# Nanobody mutants against a DUF4258 domain-containing protein

Target, a DUF4258 domain-containing protein from Bacillota: MLFDIDDIRRALQEDNIQWSGHVLTRMQQREIKVKDVIKCVLSGEIIEYYSSDYPFPSCLIAGRCDNDKVLHVVCSLGEGNVWMITAYYPNTNEWLEDFKTRRR

Starting nanobody (VHH), numbered sequentially along the chain: QVQLVESGGGSVQAGGSLRLSCAASGSVSSLKSMGWFRQAPGKEREGVAALIVGSGSTYYANSVKGRFTVSLDNAKNTVYLQMNSLKPEDTALYYCAAVKDDIIFQLSKHAYDYWGQGTQVTVSA

Predicted structure:
Amino acid sequence: MLFDIDDIRRALQEDNIQWSGHVLTRMQQREIKVKDVIKCVLSGEIIEYYSSDYPFPSCLIAGRCDNDKVLHVVCSLGEGNVWMITAYYPNTNEWLEDFKTRRR
Amino acid sequence: QVQLVESGGGSVQAGGSLRLSCAASGSVSSLKSMGWFRQAPGKEREGVAALIVGSGSTYYANSVKGRFTVSLDNAKNTVYLQMNSLKPEDTALYYCAAVKDDIIFQLSKHAYDYWGQGTQVTVSA
Repeated sequence: MLFDIDDIRRALQEDNIQWSGHVLTRMQQREIKVKDVIKCVLSGEIIEYYSSDYPFPSCLIAGRCDNDKVLHVVCSLGEGNVWMITAYYPNTNEWLEDFKTRRR
Repeated sequence: QVQLVESGGGSVQAGGSLRLSCAASGSVSSLKSMGWFRQAPGKEREGVAALIVGSGSTYYANSVKGRFTVSLDNAKNTVYLQMNSLKPEDTALYYCAAVKDDIIFQLSKHAYDYWGQGTQVTVSA
């Protein structure tokens, strides 16, 4: 069916991570370091799935990084790799204060 | 700066066809990918179809393969979505999107930077 957080963590631990120039550029602009993304994935949880994403399904992970902030990481699991799509610090305009529940 | 303006939305009966247009203006020569997304009420925006400007490679959500065709007219800087065999499930606000970077996940809304305001498509049973 769909993957879970342990599947993603396993790929990370095996160093099967794909970073695009696009995601790295977005991270630099947002002052997000690779270590922050890794911490988010290792400590966080999947809060949304995007089953129609191509070429593989993707998910949104919410977790904490070094500066005690909640980070959102979007990634996909496919062909034995974790593919990083984007990362950002969520805001309260779209999310409740837990940064895991969308404002509706 | 890139501006995207969609047109061509409307109401149609199931089995019908519509053609959406998205006119791009501004610094359009640097665009690398363009695509179509849709959002039904109460649902998250989802990818429908996309293309890579340089290669012309196209990508489709499984739910629209064989029914929808995305294409680009470079001379007019306009991307089209031809929608055939429309179903009530295709009812949504359709957005045009674009990005200046090479991306891998062509149908992920998180990969795109520029967005239009959307055009409504309504398919009645």

All structures and binding outcomes were computed, not measured.

## 1. D102->S and F105->N

The CDR3 replacements D102->S and F105->N greatly reduced predicted binding relative to the starting design, the initial incumbent. No reliable pose emerged. Binder D102 had only grazed target H22, whereas F105 had nestled among target Y54, P55, F56, S76, W83 and I85. A small polar amide probably suited this largely hydrophobic patch poorly.

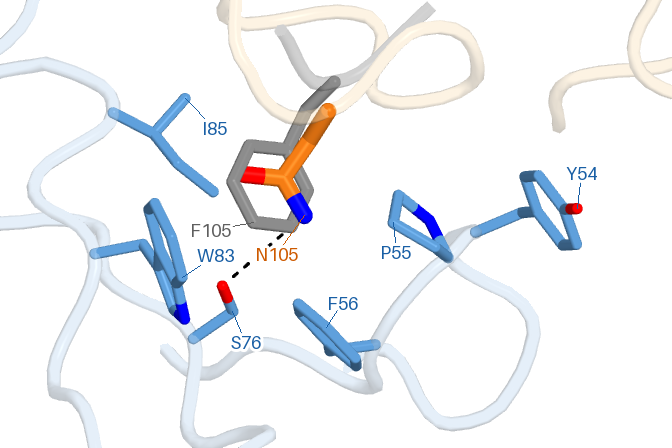
F105->N beside target Y54, P55, F56, W83 and I85, with the old side chain gray, the new one orange and target residues blue. In every panel, a dashed line is a polar contact in that particular model; some don't hold up in repeat predictions, and the text doesn't count them.

## 2. D101->W and I103->Y

The calculation disfavored D101->W with I103->Y in CDR3. Tryptophan lay against target G21 and H22 but lacked the aspartate's hydrogen bond to H22. Binder residue 103 left H22 for target S20 and hydrogen-bonded to the M84 backbone. The new contacts apparently did not offset the cost of fitting two bulky rings.

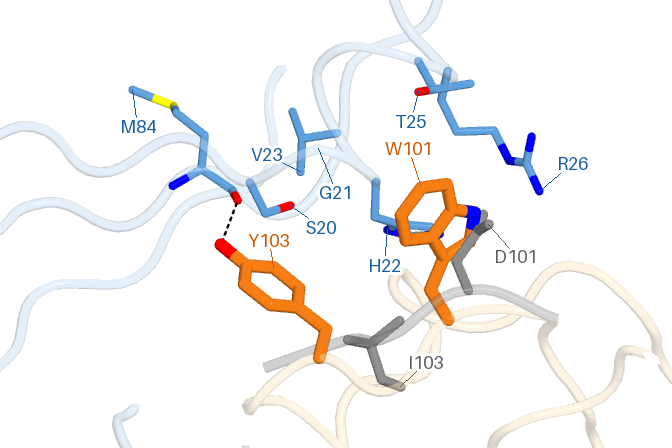
D101->W and I103->Y near target S20, G21, H22 and M84.

## 3. D102->I and F105->I

Predicted binding fell sharply with D102->I and F105->I. The mutant could not be placed confidently. Isoleucine kept binder position 105 hydrophobic, but its branched shape may have covered the target's F56/W83 patch less well than a flat ring. The loss of D102 could also have contributed.

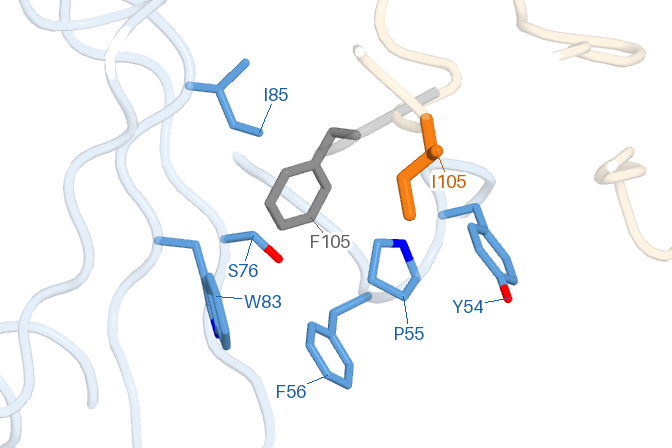
F105->I overlaid on the incumbent's pose, with target P55, F56, W83 and I85.

## 4. I104->G and S108->T

Combining I104->G and S108->T in CDR3 was strongly disfavored by the calculation. Binder I104 had rested against target W83, while S108 had lightly contacted target D53 and I85. Glycine removed a hydrophobic side chain and may have loosened the loop, but the mutant gave no dependable pose to inspect.

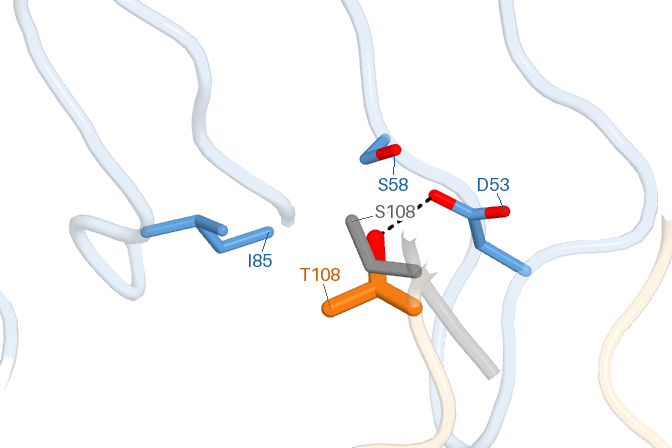
S108->T near target D53, S58 and I85.

## 5. Y59->R and Y112->Q

With Y59->R in CDR2 and Y112->Q in CDR3, predicted binding was reduced. Arginine preserved the contact with target Y54, and glutamine brushed target H22, where Y112 had made no stable contact. Binder D102 and H110 gained hydrogen bonds around target G21 and H22, but framework E44 lost its salt bridge to target R102. These mixed changes offered no clear explanation.

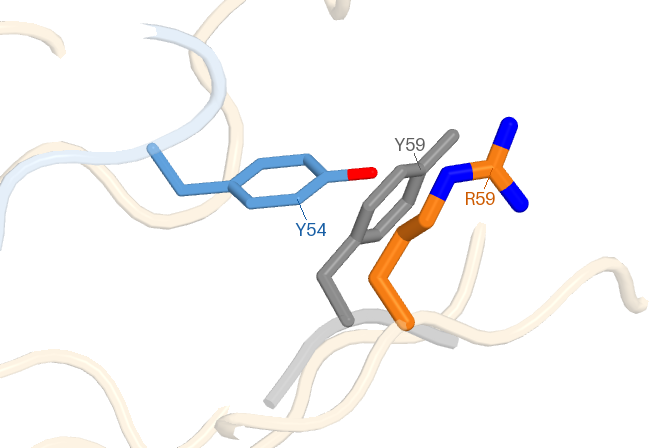
Y59->R beside target Y54.

## 6. Q106->W and D113->Y

The CDR3 pair Q106->W and D113->Y lowered predicted binding substantially. No credible pose remained. Binder D113 had formed a salt bridge with target R26, which neutral tyrosine could not reproduce. Tryptophan may also have been too large where Q106 had only skimmed target Y54.

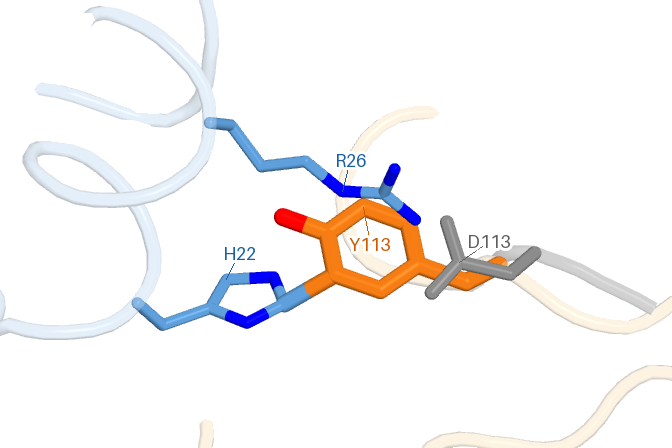
D113->Y near target H22 and R26.

## 7. D101->Y and Q106->P

Predicted binding was improved by D101->Y with Q106->P, and this mutant became the incumbent. Tyrosine stayed against target H22 without the aspartate's hydrogen bond, while binder I103 drew away from H22. Proline turned a marginal contact with target Y54 into close packing. Ring-to-ring contact and a stiffer CDR3 were both plausible benefits.

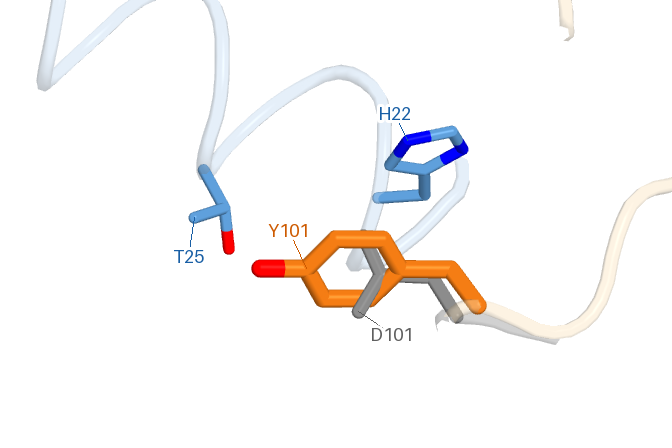
D101->Y beside target H22 and T25.

## 8. K100->P and I104->G

Adding K100->P and I104->G in CDR3 reduced predicted binding. Neither lysine nor proline at binder position 100 engaged the target consistently. Glycine gave up the contact with target W83 and only grazed Y54 and P55. Binder H110 gained a hydrogen bond to target Y50, apparently too little compensation in this background.

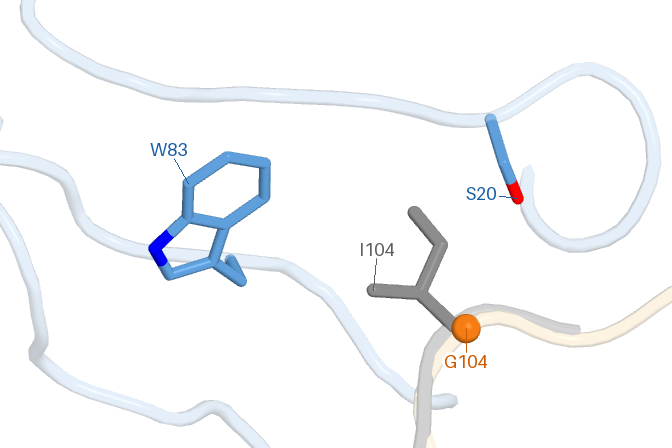
I104->G near target S20 and W83.

## 9. I103->S and S108->T

The calculation favored I103->S with S108->T, and both were carried forward. Serine relinquished a faint contact with target H22. Unlike the loosely engaged S108, threonine settled against target D53 and hydrogen-bonded to the Y54 backbone, while binder L107 gained a main-chain hydrogen bond with Y54. Threonine's extra methyl group may have helped align the two loops. The gain came despite binder E44 losing its salt bridges to target R102 and R104.

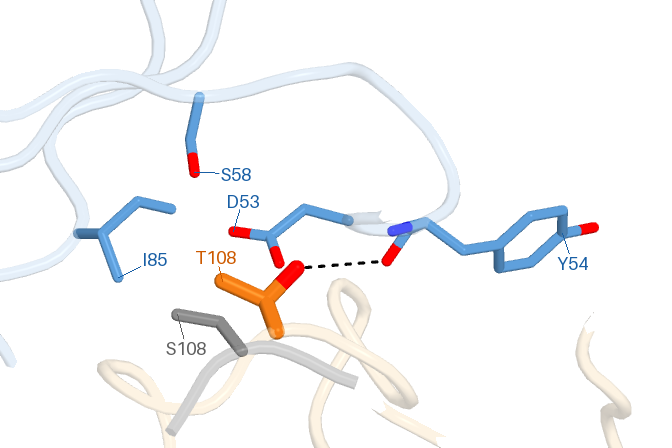
S108->T among target D53, Y54, S58 and I85.

## 10. K100->P and I104->G

Applied to the updated incumbent, K100->P and I104->G improved predicted binding and were retained. Glycine again surrendered target W83, keeping only slight contact with P55. This time, however, proline reached target H22, as did binder V99, and Y101 gained contact with target S20. The background differed from that of mutant 8 only by S103 and T108, which perhaps let CDR3 settle differently around H22.

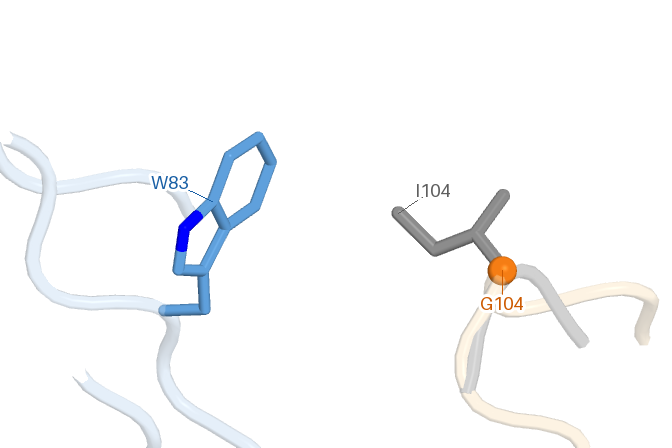
I104->G beside target W83.

## 11. L107->S and T108->D

A large drop in predicted binding followed L107->S and T108->D. The mutant had no trustworthy pose. Both original binder residues had hydrogen-bonded to the target Y54 backbone, with L107 also lying against Y54 and T108 against D53. Serine offered less nonpolar surface, and aspartate may have been repelled by target D53.

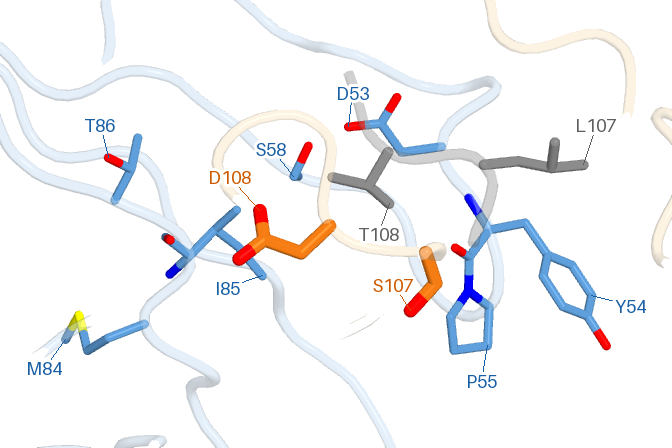
L107->S and T108->D overlaid on the incumbent's pose, with target D53, Y54, P55 and I85.

## 12. V99->L and F105->L

Although chemically conservative, the CDR3 replacements V99->L and F105->L were heavily disfavored by the calculation. Binder L99 met target H22 only weakly, where valine had fitted closely. L105 kept target P55 and I85 but lost F56, S76 and W83, suggesting that leucine underfilled the patch. A new contact between binder T108 and target I85 did not make up the difference.

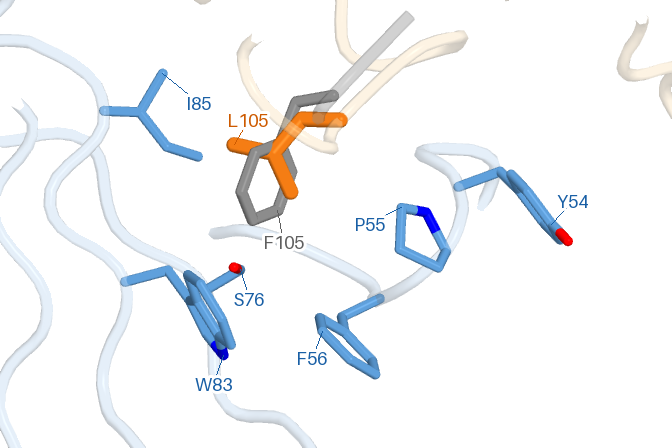
F105->L among target P55, F56, S76, W83 and I85.

## 13. Y101->F and T108->S

Y101->F with T108->S left predicted binding far below the incumbent's. Phenylalanine preserved the contacts with target S20 and H22. Serine hydrogen-bonded to target D53 instead of the Y54 backbone, and binder L107 lost its main-chain bond to Y54. Binder V99 left H22, while K109 left target Y50 and approached the similarly charged R102. This pattern suggested a role for threonine in positioning the loop, although that replacement was not tested alone.

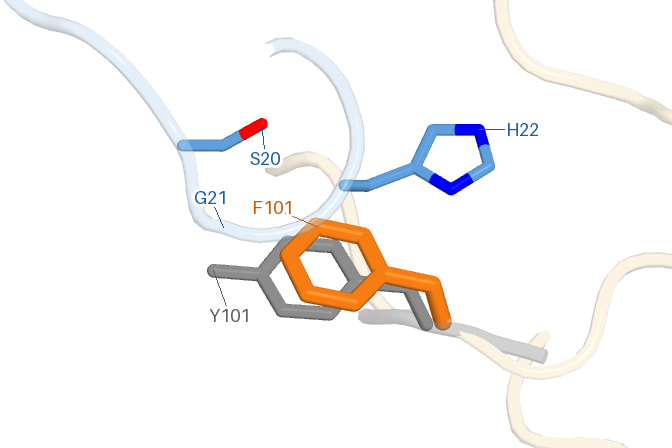
Y101->F near target S20, G21 and H22.

## 14. F105->L and T108->A

The calculation strongly disfavored F105->L with T108->A. No pose could be assigned with confidence. The binder lost both the aromatic ring facing target F56 and W83 and the threonine hydroxyl beside D53 and Y54, probably weakening two neighboring anchors at once.

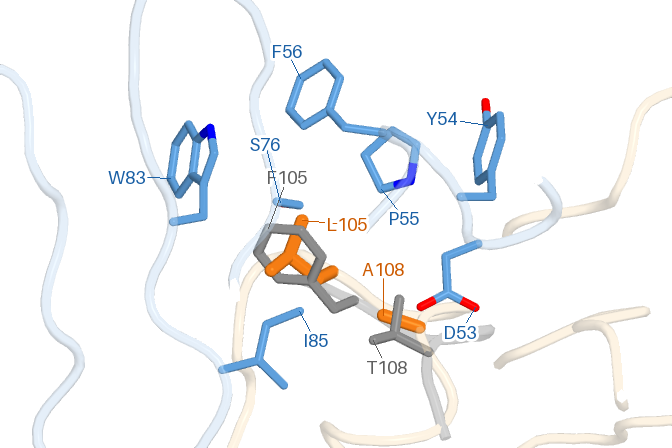
F105->L and T108->A with target D53, Y54, F56, W83 and I85.

## 15. F105->I and L107->F

Predicted binding was greatly reduced by F105->I and L107->F. The placement of this mutant was unreliable. A ring at binder position 107, where leucine had met target Y54, apparently could not substitute for the one removed from the F56/W83 patch, and may have crowded the adjoining backbones.

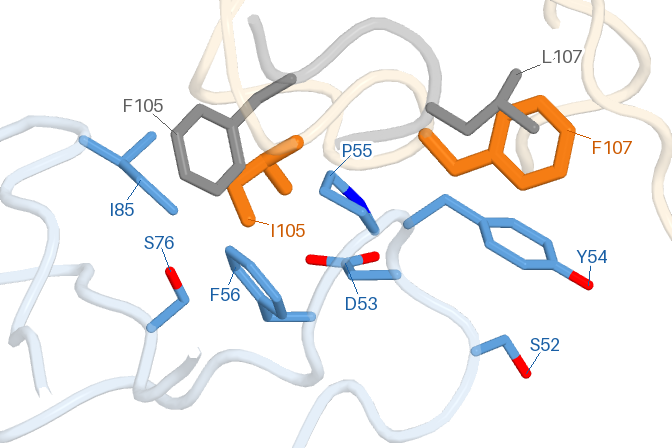
F105->I and L107->F near target Y54, P55, F56 and I85.

## 16. Y59->S and L107->Q

Y59->S together with L107->Q also cut predicted binding steeply. The calculation found no convincing pose. Binder Y59 and L107 had both pressed against target Y54, and a short serine and a polar glutamine were presumably poorer partners for its ring.

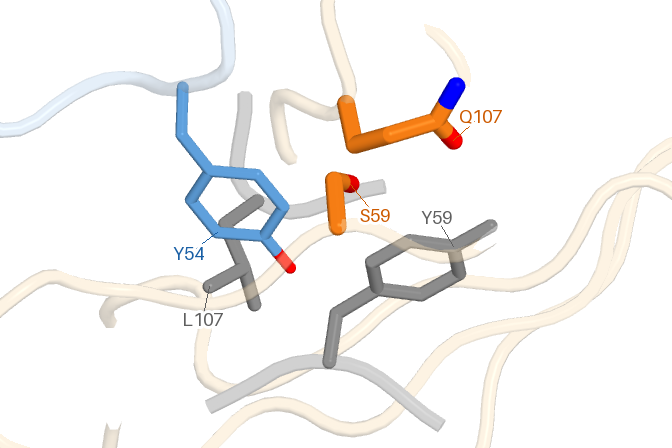
Y59->S and L107->Q beside target Y54.

## Final design and target preferences

Mutant 10 was the best overall, with a confidently modelled interface and much better predicted binding than the starting design. It carried K100->P, D101->Y, I103->S, I104->G, Q106->P and S108->T, all in CDR3.

Final sequence: QVQLVESGGGSVQAGGSLRLSCAASGSVSSLKSMGWFRQAPGKEREGVAALIVGSGSTYYANSVKGRFTVSLDNAKNTVYLQMNSLKPEDTALYYCAAVPYDSGFPLTKHAYDYWGQGTQVTVSA

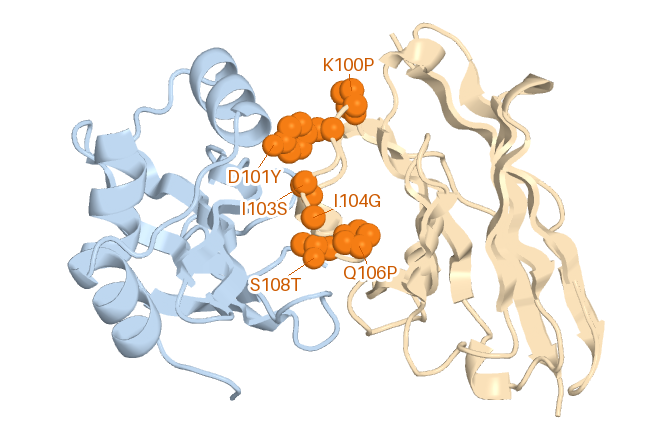
The final complex, with the target pale blue, the binder pale orange and side chains differing from the start as orange spheres.

The predictions favored phenylalanine at binder position 105, against target P55, F56, S76, W83 and I85. Around target Y54, they favored ring-bearing or nonpolar side chains at binder Y59, P106 and L107, with L107 and the small, branched, hydroxyl-bearing T108 bonding to the target backbone. At target H22, they favored compact V99 and P100 beside aromatic Y101. Acidic binder D113 and E44 paired with target R26 and R102, respectively, while binder K109 and H110 covered target Y50, the histidine also reaching V74 and T86.

The predictions argued against aliphatic or polar replacements of binder F105, polar residues at 107, a shortened or acidic side chain at 108, and loss of the charge at 113. Because replacements came in pairs, these individual preferences remained inferences. They could also depend on context: P100 with G104 was favored only once S103 and T108 were present.